# Shaping a nanobody against a DUF4412 protein

The target was a protein from Maricaulaceae bacteria containing DUF4412, a domain of unknown function. The sequence used may be just one domain of it. The site spanned strands rich in methionine and other nonpolar residues, bordered by acidic loops and short helices.

Target sequence: MIQTSLIAAIIATGANAVGWGAEPLTPQADFRMITQIQDQSSGMTMEAELRHSNGRFRMETQFQGQDAVVLIDPASTTVTILMSMSGMRLAMDVAADDSGFDIPVADDRLGEPVGTDIVAGEPCTLYRFETEDASGGEALGCLTDDYIVLRVSVPDEGAVFEAREFERAEQEDRWFVVPQGYQRMSMGAMGAFPR

Starting nanobody: QVQLQESGGGLVQAGGSLRLSCAASERLSRSTTWGWFRQAPGREREFLAQIMLVGLFMYYAESVKDRTTISRDNAKNTVYLEMNNLNADDTGIYFCAARRSYSFFGFGGFEYWGQGTQVTVSS

In silico complex, binder last:
């Protein structure tokens, strides 16, 4: 029995692989946000900085003293993870469909609006998405008119993704590439017991 | 279809250390997230630790983070839990779990669960 993430399937992944017939509704503006993310399996709450330009995303986060930057480019079959380990700056490419990392992006299967709200000072429209797991739950996404997802919430759990600060502003190309000084690492070179 | 099997449980002296392992019946992707949980008698199942993104990132429950380590061996398709300074409150059934890594944000929860292994801490 396989239980898939219904929210990721409905809101789309940050990867360029989209389901049959569904097209991502890529945000139509450059932006930066500070977002709070809740991992339901562990109860972990993370704060992340998310930047977007032309379908490219950069997410920077820290949890329990660990830093990560994730670069997602729709033209690529990989997601790049930037990290520091023992004083080294490392970049690792992971197959996009095997990355385990999603940015909320709606797809063209949006239904009728079910309301409006203001998130991080920004007006957005609420859309209902049904979960496909056996629990039969629903999710609500709050999207701007230019398809920026500001909040995703699930009944009984509240917001699993929510913008705390939001700004439409140009995001320079340098944010979306691996910086100088990073060493490329293959998955095999990390060994069986990473620290 | 995937089966997880814990081992290493049993009786442990108070102040001692616990070392558990969990193997999957099939090879899982290296980006699989593995977790450990436990359930004491009469209590809800409690998250302990998880290891994510090919073993690069670990997250621990606050109540045990100072004495707990999760690790994995990709070649053996196995995840490990080490916990030190055990006390009576650590008695319970310990479960490993896994999810395929198609969501970093935890949507969908854990797909595969072991049957659990009893750990009993003697005074």
């Amino acid at each position: 029995m396989i239980q898939t993430s219904l929210i990721a399937a409905i809101i789309a992944t940050g990867a360029n692989a989209v389901g049959w017939g569904a097209e991502p509704l890529t945000p139509q503006a450059d932006f930066r946000m500070i977002t709070q993310i809740q991992d339901q399996s562990s109860g972990m709450t993370m704060e992340a900085e998310l930047r977007h330009s032309n379908g490219r995303f950069r997410m920077e986060t820290q949890f329990q003293g660990q830093d990560a930057v994730v670069l997602i480019d729709p033209a690529s079959t990989t997601v790049t993870i930037l990290m520091s380990m023992s004083g080294m700056r490392l970049a690792m490419d992971v197959a996009a469909d095997d990355s385990g990392f999603d940015i909320p992006v709606a797809d063209d299967r949006l239904g009728e609006p079910v309301g409006t709200d203001i998130v991080a000072g920004e007006p957005c429209t609420l859309y209902r998405f049904e979960t496909e797991d056996a629990s039969g739950g629903e999710a609500l996404g709050c999207l701007t008119d230019d398809y920026i997802v500001l909040r995703v919430s699930v009944p009984d759990e509240g917001a699993v993704f929510e913008a705390r600060e939001f700004e439409r502003a140009e995001q320079e190309d340098r944010w979306f590439v691996v910086p100088q000084g990073y060493q490329r690492m293959s998955m095999g070179a990390m060994g069986a017991f990473p620290r | 279809q995937v089966q997880l099997q814990e081992s290493g449980g049993g009786l442990v002296q108070a102040g001692g250390s616990l070392r558990l392992s969990c193997a999957a019946s099939e090879r899982l992707s290296r980006s699989t997230t593995w977790g450990w949980f436990r359930q004491a008698p009469g209590r809800e199942r409690e998250f302990l630790a998880q290891i994510m993104l090919v073993g690069l990132f670990m997250y621990y429950a606050e109540s045990v983070k100072d004495r707990t380590t999760i690790s994995r061996d990709n070649a053996k398709n196995t995840v490990y839990l080490e916990m030190n300074n055990l006390n009576a409150d650590d008695t319970g059934i310990y479960f490993c779990a896994a999810r395929r890594s198609y969501s970093f944000f935890g949507f969908g929860g854990f797909e595969y669960w072991g049957q659990g292994t009893q750990v009993t801490v003697s005074s």

All structures and outcomes here were computed, not measured. Numbering runs sequentially along each chain, without an antibody scheme. Every substitution was in the nanobody, and residues are the nanobody's unless marked as the target's. Each mutant was built from and compared with the current lead, initially the starting sequence.

## CDR3 and the CDR2 surface

The L56D, Y102V, F105I mutant scored far below the starting design. No reliable pose emerged. Leu56 had rested against target Met83, Met92 and Met190, and Phe105 against target Ile37 and Met59, while Tyr102 had made little contact. Placing a charge among methionines was plausibly costly, though the substitutions could not be separated.

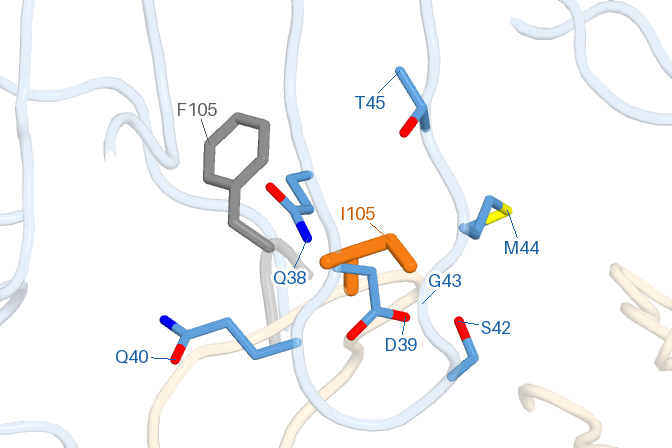
F105I laid onto the earlier pose near target Gln38, Asp39 and Met44, with the old side chain gray, the new one orange and target residues blue. These views use one predicted model apiece and draw its polar contacts as dashes; some don't hold up in repeat predictions, and the text doesn't count them.

With G106S and F107I, the nanobody was expected to be a stronger binder, and it became the current lead. Ile107 kept the phenylalanine's contacts with target Ile7 and Val160 and added target Thr131 and Val154, suggesting that a branched chain suited this patch. Ser106 only grazed the target, while Met52 gained packing on target Met44.

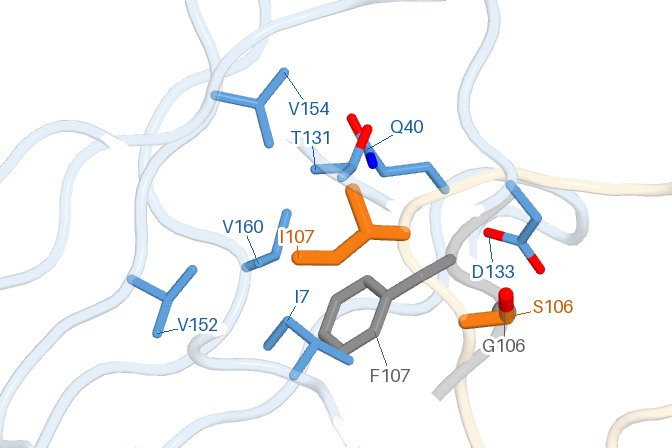
F107I and G106S, with target Ile7, Thr131, Val154 and Val160.

M58W with Y102R scored below the current lead. Arg102 formed a salt bridge with target Asp102, and Trp58 kept the backbone hydrogen bond to target Gln66 while packing on it and target Arg195. Met52 lost target Met44, but the contacts did not clearly explain the decline.

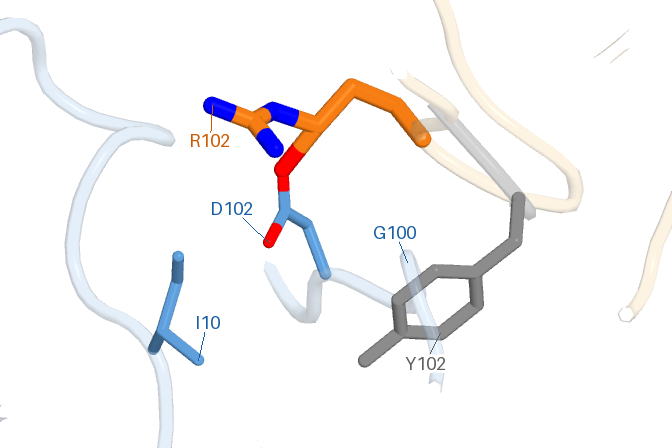
Y102R near target Gly100 and Asp102, with the old binder laid onto the new pose.

A much weaker binder was predicted for L53F, F57W and Y102G, with no dependable pose. Leu53 had touched target Ile81, and Phe57 had lain against target Phe63, Gln66 and Ala68. Enlarging both may have overcrowded CDR2, while glycine may have loosened CDR3.

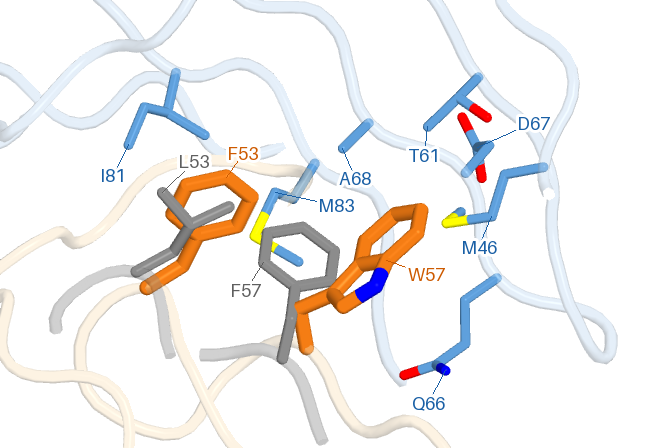
F57W and L53F, with target Gln66, Ala68 and Ile81.

The M58W, S103G mutant also scored below the current lead. Trp58 again packed on target Gln66. Gly103 hydrogen-bonded to target Gly100 through its backbone but gave up the serine's packing on target Phe101. Tryptophan was the shared feature of both M58W mutants, making it a suspect.

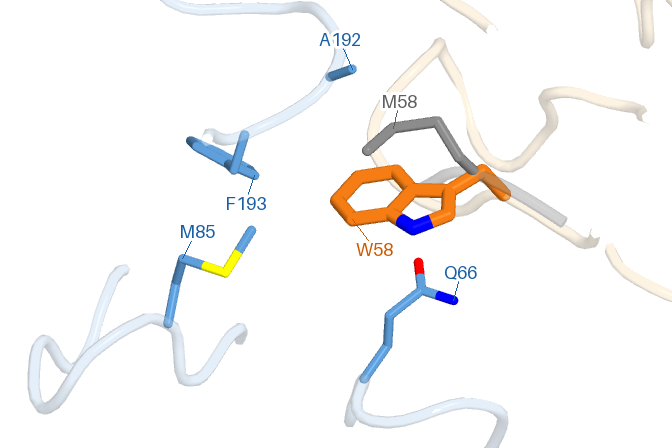
M58W, with target Gln66, Met85 and Phe193.

## CDR3 and the acidic rim

Pairing F105Y with G109A sent the score far below the current lead's. The complex could not be modelled with confidence. Phe105 had packed on target Ile37, nonpolar surroundings that may not accommodate a hydroxyl. Gly109 had only brushed target Ser41, but alanine could have restricted the loop's shape.

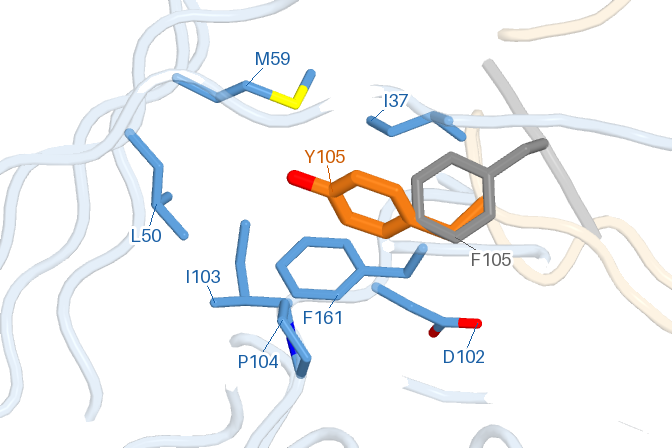
F105Y, with target Ile37, Met59 and Phe161.

S101E and S103F scored about level with the current lead, which stayed in place. Phe103 reached target Met59, Val70, Phe101, Asp102 and Ile103, but lost the serine's hydrogen bond to target Gly100. Glu101 loosened its contact with that glycine. The gains and losses may have cancelled.

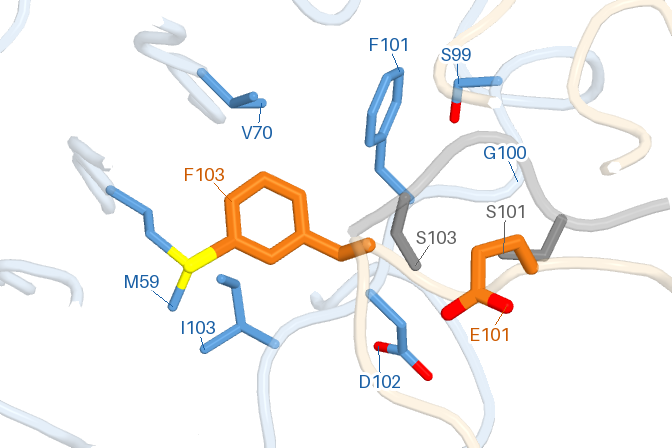
S103F and S101E, with target Met59, Val70, Gly100 and Phe101.

The F104L, G108Y mutant was expected to bind more weakly. Phe104 had spread across target Met46, Thr61, Phe63 and Ala68, whereas leucine reached only target Val70. Tyr108 found target Ala8, the pose shifted, and Arg99 lost its salt bridge to target Asp39. The broad ring probably filled its site better.

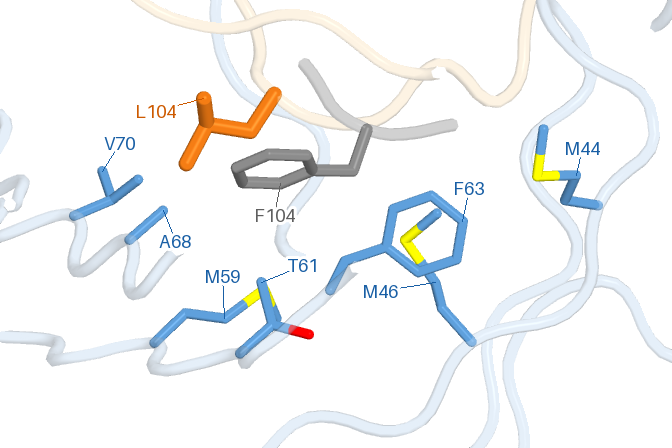
F104L, with target Met46, Thr61, Phe63 and Val70.

G108N, F110I and E111T together scored far below the current lead. No credible pose remained. Removing Glu111 should have eased repulsion from target Asp133, but any benefit was apparently outweighed, perhaps by losing Gly108's flexibility or Phe110's packing on target Ser41.

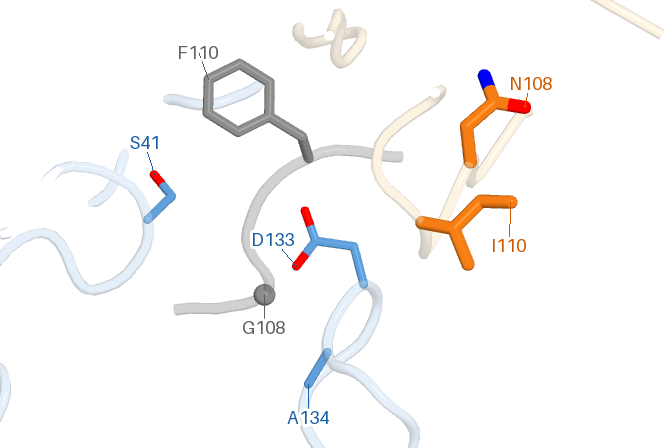
G108N and F110I laid onto the earlier pose, near target Ser41, Asp133 and Ala134.

Far weaker binding was also predicted for L56F, R99L and I107G, whose placement was unresolved. Leucine could not reproduce Arg99's salt bridge to target Asp39 or its hydrogen bond to target Ser41. Glycine removed Ile107's nonpolar side chain, and Phe56 brought extra bulk to the target's methionines. Any of these could have mattered.

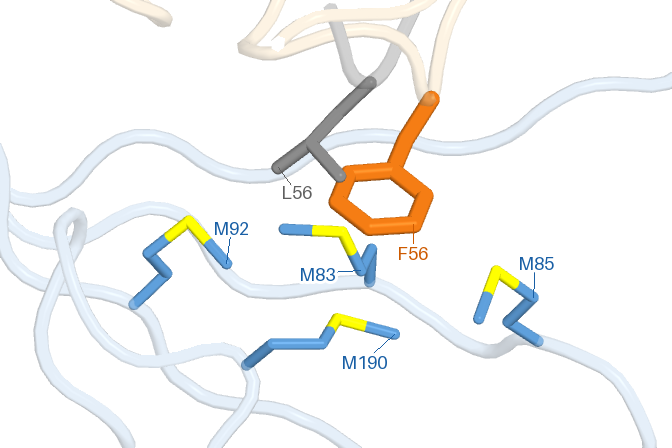
L56F, with target Met83, Met92 and Met190.

The L53P, F104R, F110Y mutant fell far below the current lead as well, again without a trustworthy pose. Arginine put a charge where Phe104 had covered a mostly nonpolar surface, a likely penalty. The effects of replacing Leu53 on target Ile81 and Phe110 on target Ser41 remained unknown.

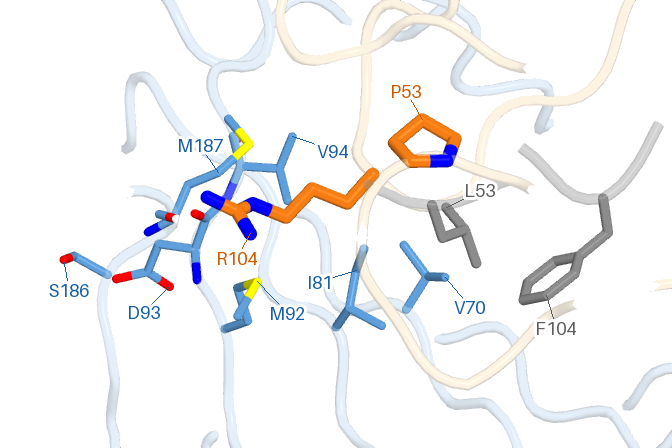
F104R and L53P laid onto the earlier pose, near target Val70, Ile81 and Val94.

## CDR2 and its neighboring loops

Y59E plus Y102H was expected to be a weaker binder. Tyr59 had packed on target Ser42, Met44 and Gln64. Glutamate hydrogen-bonded to that serine but sat near target Asp39, where like charges probably repelled. His102 packed on target Ser99 and Gly100, yet the pose moved and Ser103 lost its hydrogen bond.

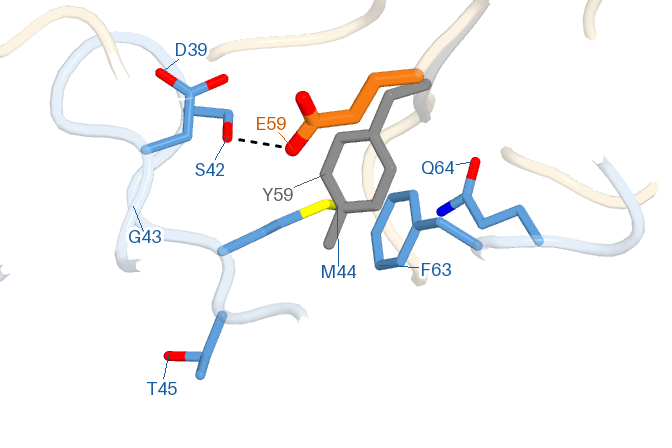
Y59E, with target Asp39, Ser42, Met44 and Gln64.

L53G and S103G scored above the current lead and replaced it. Gly53 gave up packing on target Ile81, Gly103 bonded backbone to backbone with target Gly100, and Val54 moved from target Met187 to target Ser99. With several contacts lost, the gain had no obvious explanation, though glycines may have let the loops settle better. S103G's earlier appearance in a lower-scoring mutant pointed further toward its partner there, M58W.

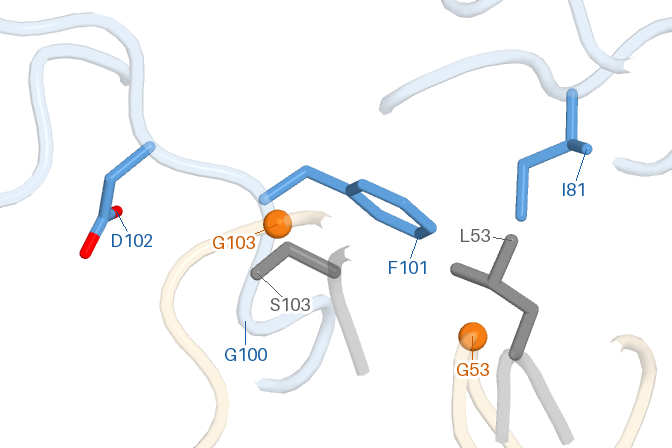
S103G and L53G, with target Ile81, Gly100 and Phe101.

Combining R30L with M58W gave a predicted weaker binder. In CDR1, Leu30 traded a backbone hydrogen bond to target Asp98 for packing on target Met187, and the pose shifted. Trp58 once more packed on target Gln66, with no evident payoff.

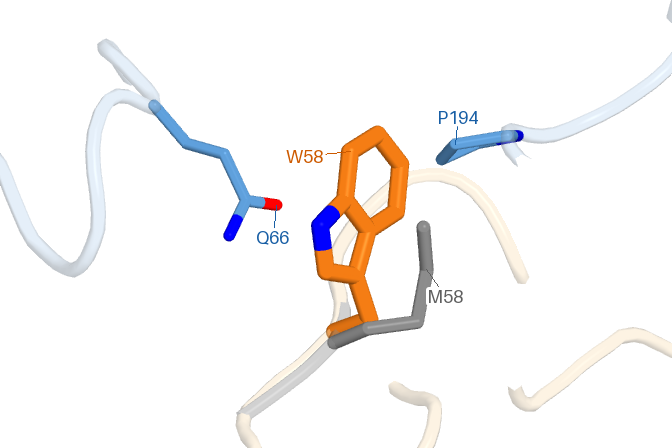
M58W, with target Gln66 and Pro194.

R30L, M52F and V54P scored above the current lead and were carried forward. This time Leu30 packed on target Asp98. Phe52 kept the methionine's contacts with target Met44 and Phe63, while Pro54 added target Ile81 to the valine's contacts with target Val94 and Ser99. Ser101 and Gly108 gained hydrogen bonds to target Gly100 and Glu157. Stiffer CDR2 residues may have helped, but no substitution was isolated.

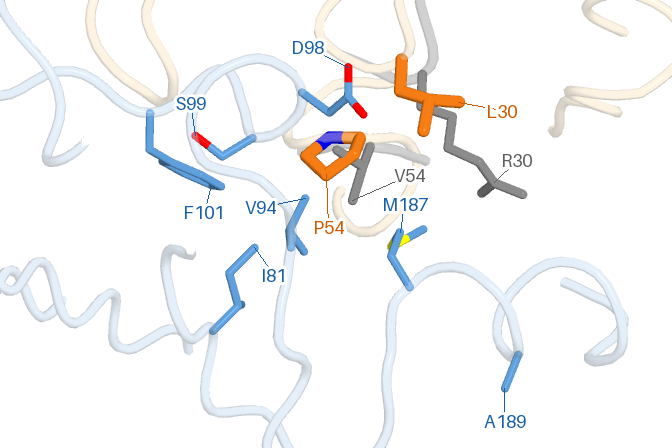
V54P and R30L, with target Ile81, Val94, Asp98 and Ser99.

The P54F, R99Y mutant was expected to be a much weaker binder. Tyr99 lost the arginine's salt bridge to target Asp39 and hardly reached target Ser41. Phe54 packed on target Ile81 and Phe101 but left target Val94 and Ser99. Leu56 and Phe57 both lost target Ile81, suggesting that the new ring displaced them.

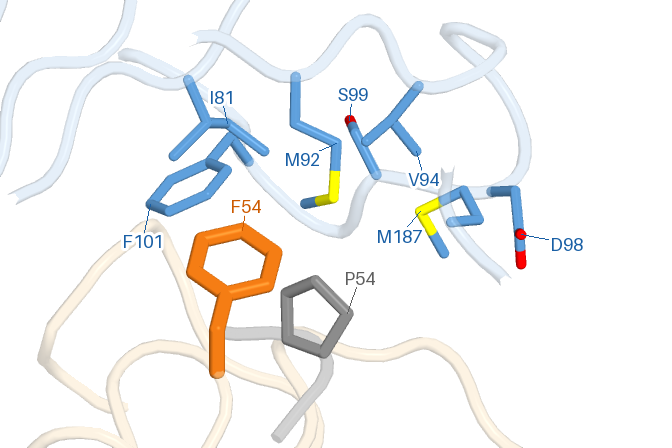
P54F, with target Ile81, Val94, Ser99 and Phe101.

## The interface as a whole

The best design carried R30L, M52F, L53G, V54P, S103G, G106S and F107I. It scored far above the start, with a confidently predicted interface.

Final nanobody: QVQLQESGGGLVQAGGSLRLSCAASERLSLSTTWGWFRQAPGREREFLAQIFGPGLFMYYAESVKDRTTISRDNAKNTVYLEMNNLNADDTGIYFCAARRSYGFFSIGGFEYWGQGTQVTVSS

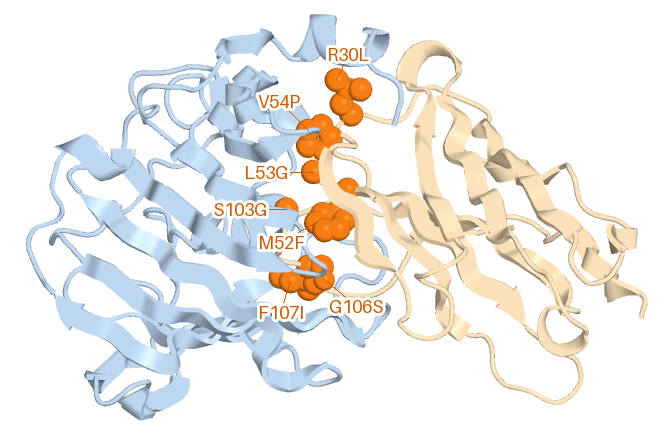
The whole final complex, with the target pale blue, the nanobody pale orange and side chains differing from the start as orange spheres.

The predictions favored a nonpolar core with closely matched shapes. Phenylalanines at 52, 57 and 104 surrounded target Phe63, Phe105 met target Ile37, and Tyr59 covered target Met44. Compact nonpolar residues suited the flanks: Pro54 by target Ile81 and Val94, Leu56 among the methionines, and Ile107 by target Ile7 and Val154. At the rim, they favored Arg99 paired with target Asp39, along with glycines at 53 and 103, the latter bonding to target Gly100.

They argued against charges at 56 or 104, an acid at 59, tryptophan at 58, extra bulk at 53, 54, 56 or 57, and replacing Arg99 or Phe105. Because substitutions always came in groups, each of these preferences remains an inference.